The surface this antibody covers on its target, a multi-ubiquitin domain-containing protein from Actinomycetes, is a patchwork of helices, strands and loops, with charged side chains lying beside nonpolar ones. All structures and binding effects described here are computed estimates that experiments would have to confirm.

The target sequence is: MSNTISADQADSRAASAGKPQRSYEIAVNGELSEVQNERMTFDQVVAIAYPVPPGPDTVYTVTFRGAKGRHHEGELAAGESVIVKKKGTAFDVTPTGKS

The starting antibody Fv is: VH: EVQLQESGPGLVKPGGSLSLSCAASGFTIGQRGMSWVRQTPERGLEWVAYIYYPFGSTYAPSTVKGRFTVSRDNAKNTLYLQMNSLTSEDTAVYYCAADRLGGDWIGLYWGQGTLVTVSS VL: DIQMTQSPASLSASVGDRVTITCRASENIDKYVAWYQQKPGKSPKLLVYNADNLQEGVPSRFSGSGSGTDFSLTISSLQPEDFATYYCQHTLNLPLTFGSGTKLEIK

In silico complex, binder last:
Amino acid sequence: MSNTISADQADSRAASAGKPQRSYEIAVNGELSEVQNERMTFDQVVAIAYPVPPGPDTVYTVTFRGAKGRHHEGELAAGESVIVKKKGTAFDVTPTGKS
Amino acid sequence: EVQLQESGPGLVKPGGSLSLSCAASGFTIGQRGMSWVRQTPERGLEWVAYIYYPFGSTYAPSTVKGRFTVSRDNAKNTLYLQMNSLTSEDTAVYYCAADRLGGDWIGLYWGQGTLVTVSS
Amino acid sequence: DIQMTQSPASLSASVGDRVTITCRASENIDKYVAWYQQKPGKSPKLLVYNADNLQEGVPSRFSGSGSGTDFSLTISSLQPEDFATYYCQHTLNLPLTFGSGTKLEIK
């Protein structure tokens, strides 16, 4: 079953559930999530993608597109952050093994 | 009811090592970014370590990189700071702090601080 | 690394005064600044985050403003319990850095 259908339903129900004043819709590995801050850090994005880490010493590569500000797309490095749009910002998070 | 409690004060000679702990109650540290921040009257507040995820990346500024190692034990809900090769410049009050939102780098909950003295 | 230059280093004011403390970042940090209050013998307390968001439980006499490189914290009507040292901190990226602090003394 495609996650795309579930993400669309979750997004519609989340929007109607009385979300906080500042709510942003982002996609992480193709699944929609609601977040309360427009600034997303590397660690926040990774935590959404992998709330249970796949293993110790996992290294992640994070890329983004459709962001606000100086850089609209690119790689999000550890210790950095990205400004997201109200809708349309997407992240891809890939575990790349031990560093 | 959120509380962070650092280990008691420490006295160590130059070149020595010390391990600090910070026990958390009222929240789960494994879901938050956790920091160590130190303070002296002369230099003010200085961030010295950050960890997010139990086995994820840790971060430290160049002033302490390689000497200080942050870690945590989620089962004990406890944050640790291992400090090696200490000098008098490391004498400070050490605070642990928890992010407002996990990974956002904004310290919302702070411990009461513990004094570390590095002196002959 | 981003450096935060805080001014003034100390300030004396009377109860009821309007007080403004400033902080300048060495590069554009958008709105990613936090302000902390610290009383003697106590740990820092978060007042404001993201330049102008007042933390829950902080009195409404506190406010923050600014963007880019110039930021301020204002206390609209100073109270006796506001005697403290105030710190700004950038929160744009690691490493995090703090301003040197502003000691506010009540006349």

The prefixes H: and L: mark the antibody's heavy and light chains, and unprefixed residues belong to the target. Numbering is sequential along each chain. Each design is built on the reference, the best antibody so far, and compared with it.

The first design makes H:Pro54→Gly in CDR-H2, where the proline has no lasting target contact. Given this mutation, the antibody is predicted to bind worse. No reliable binding position emerges. Proline restricts the backbone and glycine frees it, so the loop may lose a useful shape.

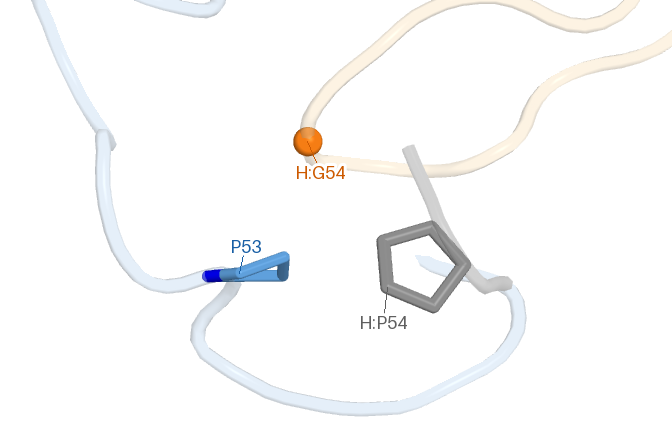
H:Pro54→Gly is shown near Pro53, with the old side chain gray, the new residue orange and the target blue. These views use one predicted model apiece and draw its polar contacts as dashes; some don't hold up in repeat predictions, and the text doesn't count them.

The second design pairs H:Tyr52→Phe with H:Tyr53→Trp in the same loop. H:Tyr52 rests against Asp43 in a target helix, while H:Tyr53 only grazes Pro51. This antibody outperforms the reference in predicted binding, and both mutations are carried forward. The phenylalanine still rests on Asp43, and the tryptophan finds no steady partner. These contacts do not explain the gain, and neither mutation can claim it alone.

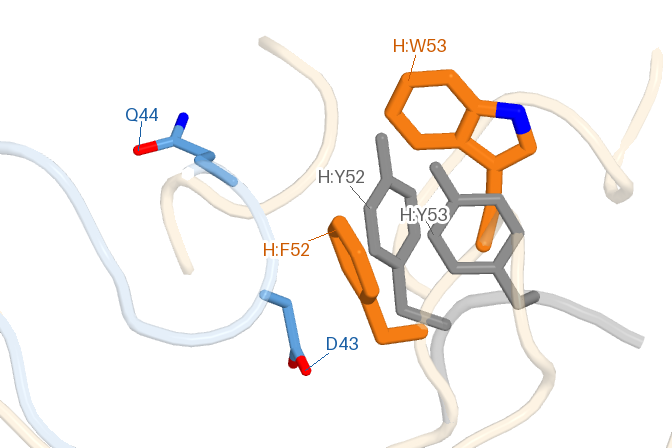
H:Tyr52→Phe and H:Tyr53→Trp appear beside Asp43 and Gln44.

Next come H:Phe55→Asp and H:Asp104→Glu. The phenylalanine lies against Val46, Ala47 and Pro53, and the CDR-H3 aspartate hydrogen-bonds through its backbone to Arg39. Should both be adopted, the target is expected to be held far more weakly. The antibody cannot be placed with confidence. A charge on that nonpolar patch is plausibly costly, though the longer glutamate may contribute.

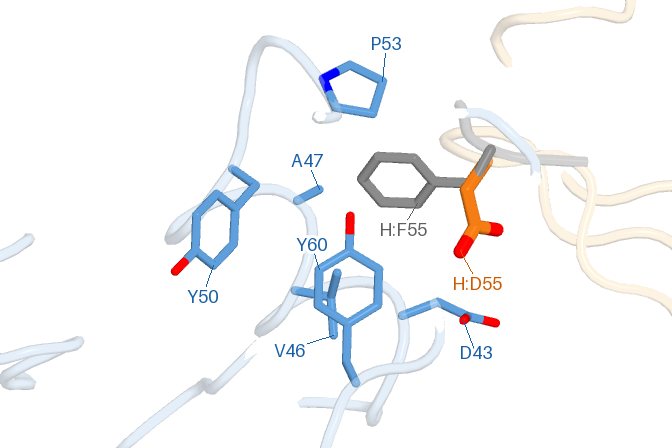
H:Phe55→Asp is drawn with Asp43, Val46, Ala47 and Pro53.

The fourth design combines H:Tyr59→Arg with L:Leu92→Thr. The CDR-H2 tyrosine hydrogen-bonds to Asp43 and leans on it and Ala78, while the CDR-L3 leucine's backbone bonds to Arg39 and Ser81. As modelled, the design falls far short of the reference. Its contacts are uncertain. Arginine might seem a natural partner for Asp43, but it may replace the ring's packing poorly, and threonine may disturb the light-chain bonds.

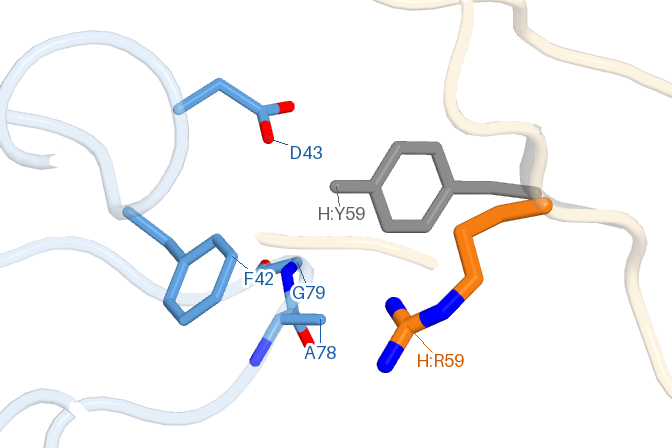
H:Tyr59→Arg is shown among Phe42, Asp43, Ala78 and Gly79.

H:Phe27→Gly and L:Thr91→Asp change a CDR-H1 ring that brushes Ala7 and Asp8 and a CDR-L3 residue whose backbone bonds to Arg39. Following these mutations, predicted binding is much weaker. No dependable complex results, so there is no evidence of a new salt bridge to Arg39. Either original side chain may help support its own loop.

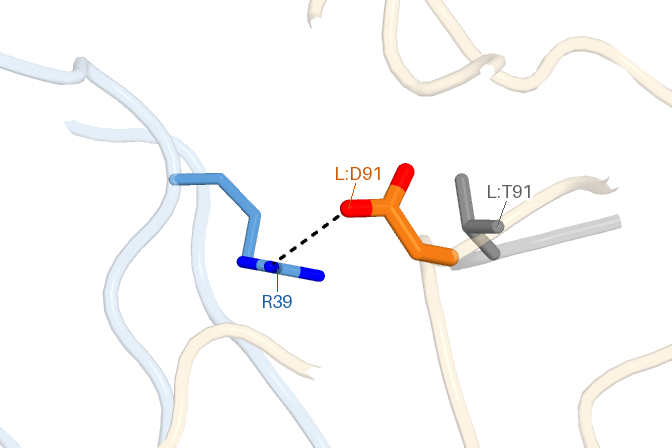
L:Thr91→Asp appears next to Arg39.

The sixth design makes L:Leu92→Ile and L:Asn93→Thr. The leucine supplies backbone bonds to Arg39 and Ser81, and the asparagine lightly touches Gly79 and Glu80. Relative to the reference, the pair weakens the computed association. L:Ile92 keeps the Ser81 bond but loses the one to Arg39, while L:Thr93 gains a bond to the Gly79 backbone and H:Arg32 a salt bridge with Asp8. Isoleucine branches at the beta carbon, right beside the backbone, which may nudge the loop out of line with Arg39.

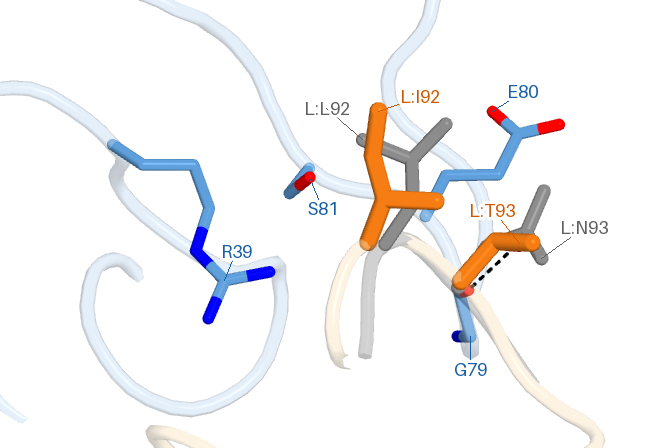
L:Leu92→Ile and L:Asn93→Thr are drawn with Arg39, Gly79, Glu80 and Ser81.

H:Thr28→Ile, at a CDR-H1 residue whose backbone bonds to Asp8, comes with L:Leu92→Val, at the leucine that holds Arg39 and Ser81. With these mutations, the antibody is expected to bind worse. It shifts on the target, H:Ile28 has no steady contact, and L:Val92 loses Arg39 while keeping Ser81, although L:Tyr32 gains a bond to Glu38. Threonine, isoleucine and valine are all beta-branched, suggesting that this shape suits L:92 poorly, though none is tested alone.

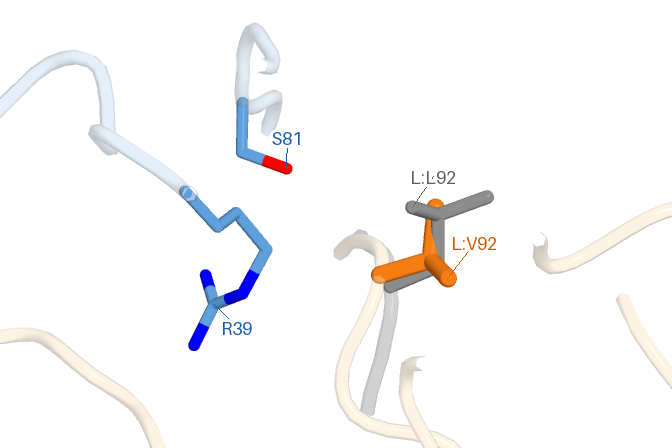
L:Leu92→Val is shown beside Arg39 and Ser81.

The eighth design carries H:Arg32→Tyr and H:Trp105→Pro. The CDR-H1 arginine forms a salt bridge with Asp11, and the CDR-H3 tryptophan spreads across Arg39, Thr41, Gly79, Glu80 and Ser81. This antibody greatly underperforms the reference in predicted binding. It has no well-defined placement. Losing a charge pair, removing a broad ring and constraining the loop with proline could each be responsible.

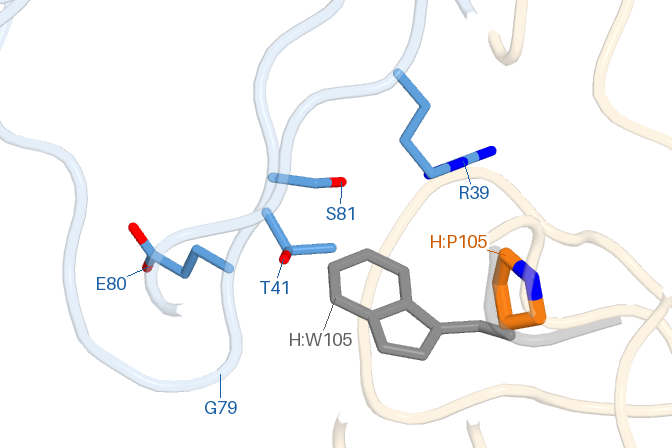
H:Trp105→Pro appears with Arg39, Thr41 and Gly79 through Ser81.

H:Phe52→Tyr restores the original ring against Asp43, and L:Asp30→Tyr accompanies it at a CDR-L1 residue touching Ile83. With both adopted, the target is predicted to be held about equally tightly, so the reference stays. H:Tyr52 still meets Asp43, while L:Tyr30 contacts Gly69 and Ile83 and bonds to the Arg70 backbone. The added contacts bring no net gain, either because both mutations matter little or because they cancel.

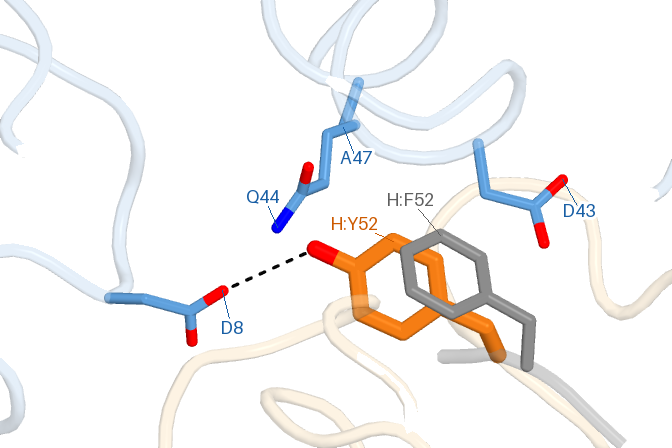
H:Phe52→Tyr is drawn with Asp8, Asp43, Gln44 and Ala47.

The tenth design makes H:Gln31→Tyr in CDR-H1 and H:Gly103→Thr in CDR-H3. The glutamine only skims Asp8, as the glycine does Thr41 and Gln44. Assessed by computation, the design does far worse than the reference. Its interface cannot be read reliably. A glycine with little contact can still matter, since it may occupy a tight space or allow a turn that other residues resist.

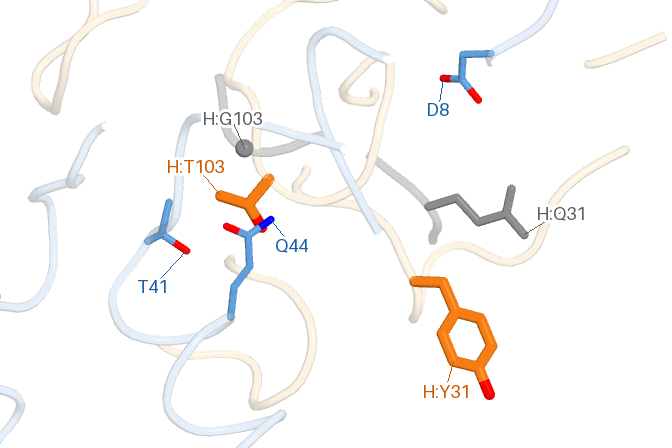
H:Gly103→Thr and H:Gln31→Tyr are shown with Asp8, Thr41 and Gln44.

H:Phe52→Leu replaces the ring on Asp43, while H:Gly103→Arg puts a long, charged side chain near Thr41 and Gln44. After these mutations, modelled binding is far weaker. No convincing arrangement is found. Crowding at H:103 would fit the previous result, but the lost ring may also count.

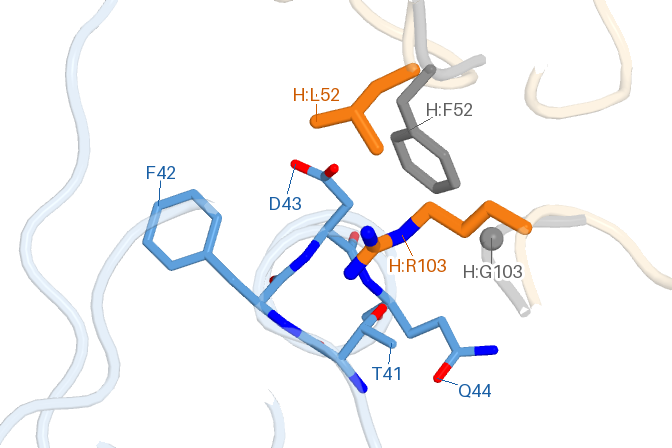
H:Gly103→Arg and H:Phe52→Leu appear along Thr41 through Gln44.

The twelfth design adds small side chains through H:Gly102→Ala and H:Gly103→Ser. The first glycine's backbone bonds to Gln44, and the second just reaches Thr41 and Gln44. Compared with the reference, the pair sharply weakens the predicted association. The bound position is again unclear. This stretch of CDR-H3 seems intolerant of even modest additions, at one position or both.

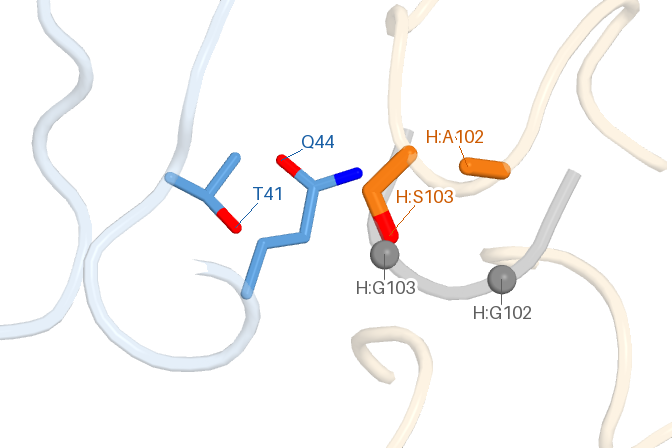
H:Gly102→Ala and H:Gly103→Ser are drawn beside Thr41 and Gln44.

H:Phe55→Thr shrinks the side chain covering Val46, Ala47 and Pro53, and H:Gly103→Val enlarges the residue beside Thr41 and Gln44. Given both, the antibody is predicted to bind far worse. No trustworthy contacts are available. Threonine probably covers the nonpolar patch poorly, but losing the glycine might be enough by itself.

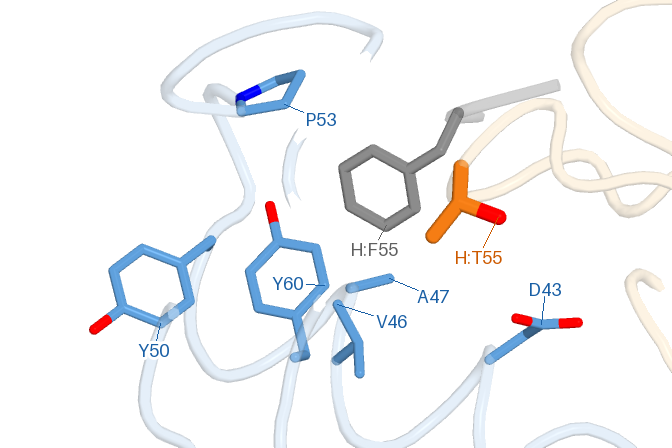
H:Phe55→Thr is shown with Asp43, Val46, Ala47 and Pro53.

The fourteenth design introduces rings through H:Gly103→Phe, near Thr41 and Gln44, and L:Leu92→His, where the backbone bonds to Arg39 and Ser81. This antibody trails the reference by a wide margin in computed binding. Its placement is unresolved. Every replacement of H:Gly103 so far accompanies a large loss, so the result says little about histidine itself.

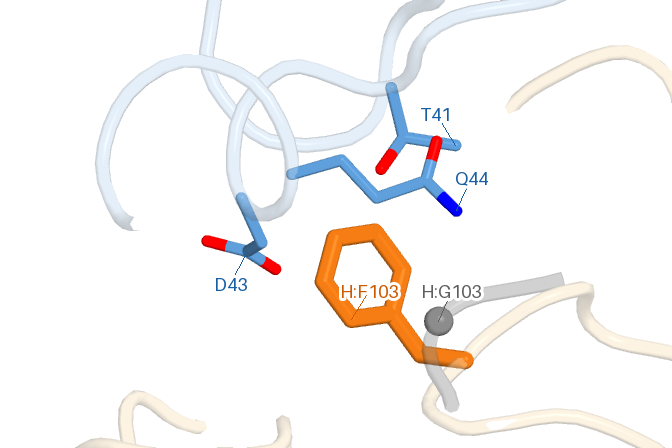
H:Gly103→Phe appears near Thr41, Asp43 and Gln44.

H:Trp105→Tyr is made alone, changing the ring that spans Arg39, Thr41 and Gly79 through Ser81. Should it be adopted, the target is expected to be held more tightly, and this design becomes the reference. The tyrosine rests only on Thr41, but H:Arg32 gains a salt bridge with Asp8, and H:Leu101 now meets Asp8 and Asp11. The smaller ring may let the heavy chain settle against the target's N-terminal helix.

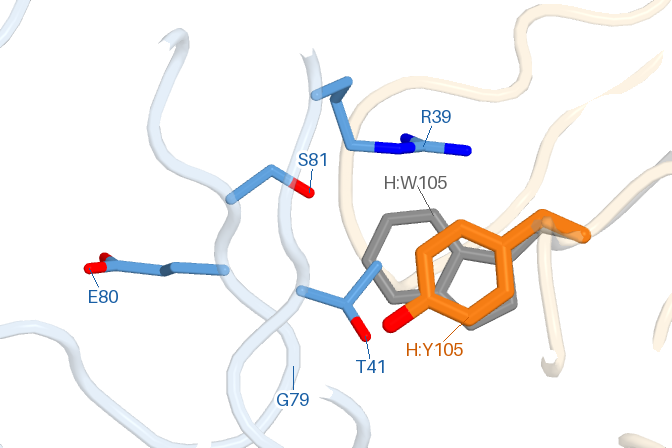
H:Trp105→Tyr is drawn with Arg39, Thr41 and Gly79 through Ser81.

The sixteenth design joins L:Asp30→Tyr, at the residue touching Ile83, with L:Leu92→Phe, at the backbone partner of Arg39 and Ser81. Following these mutations, the antibody is predicted to bind more strongly, and both are kept. L:Phe92 preserves the backbone bonds and lays its ring against Arg39, Ser81 and Ile83, while L:Tyr30 stays on Ile83. L:Asn93 gains a bond to Ser81, though H:Tyr59 loses touch with Gly79 and L:Tyr32 with Ile83. Phenylalanine plausibly adds packing without beta-branching, but the gain belongs to the pair.

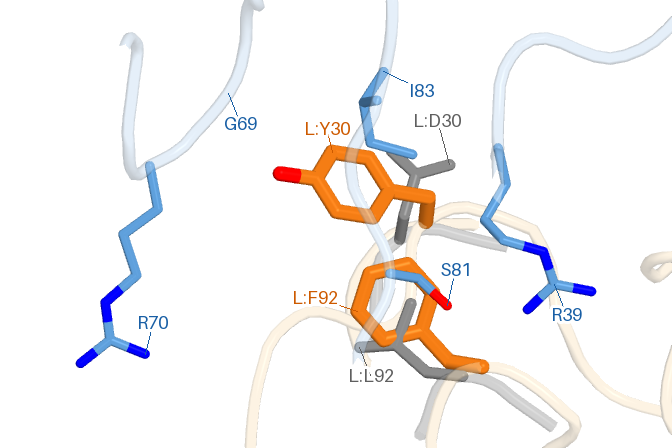
L:Leu92→Phe and L:Asp30→Tyr are shown with Arg39, Gly69, Arg70, Ser81 and Ile83.

This design is the best overall, carrying H:Tyr52→Phe, H:Tyr53→Trp, H:Trp105→Tyr, L:Asp30→Tyr and L:Leu92→Phe. It is predicted to bind far better than the starting antibody, with moderate confidence in the modelled interface.

Its sequence is: VH: EVQLQESGPGLVKPGGSLSLSCAASGFTIGQRGMSWVRQTPERGLEWVAYIFWPFGSTYAPSTVKGRFTVSRDNAKNTLYLQMNSLTSEDTAVYYCAADRLGGDYIGLYWGQGTLVTVSS VL: DIQMTQSPASLSASVGDRVTITCRASENIYKYVAWYQQKPGKSPKLLVYNADNLQEGVPSRFSGSGSGTDFSLTISSLQPEDFATYYCQHTFNLPLTFGSGTKLEIK

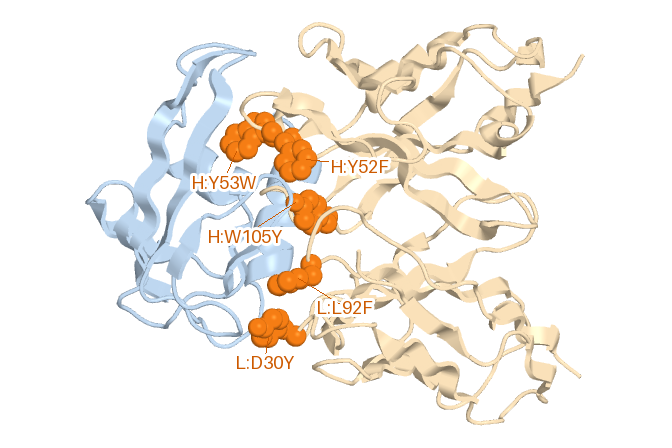
The whole complex shows the target in pale blue, the antibody in pale orange and the mutated side chains as orange spheres.

The predictions favor a binder that surrounds Arg39 with backbone hydrogen bonds from H:104, L:91 and L:92, and follows Gly79 through Ser81 with CDR-L3. Around this core they favor aromatic side chains: phenylalanine at L:92 together with tyrosine at L:30 over Ile83, tyrosine rather than tryptophan at H:105 on Thr41, and rings at H:52, H:55 and H:59 around Asp43 and its nonpolar neighbors. The acidic Asp8 and Asp11 are met by a positive charge at H:32, helped by hydrogen bonds from H:Thr28 and H:Tyr109 and packing from H:Leu101.

They also favor keeping proline at H:54 and glycine at H:102 and especially H:103. They disfavor beta-branched residues at L:92, small polar ones at H:55, arginine at H:59, aspartate at L:91 and proline at H:105. Of these cautions, only the one about H:54 rests on a mutation tested alone.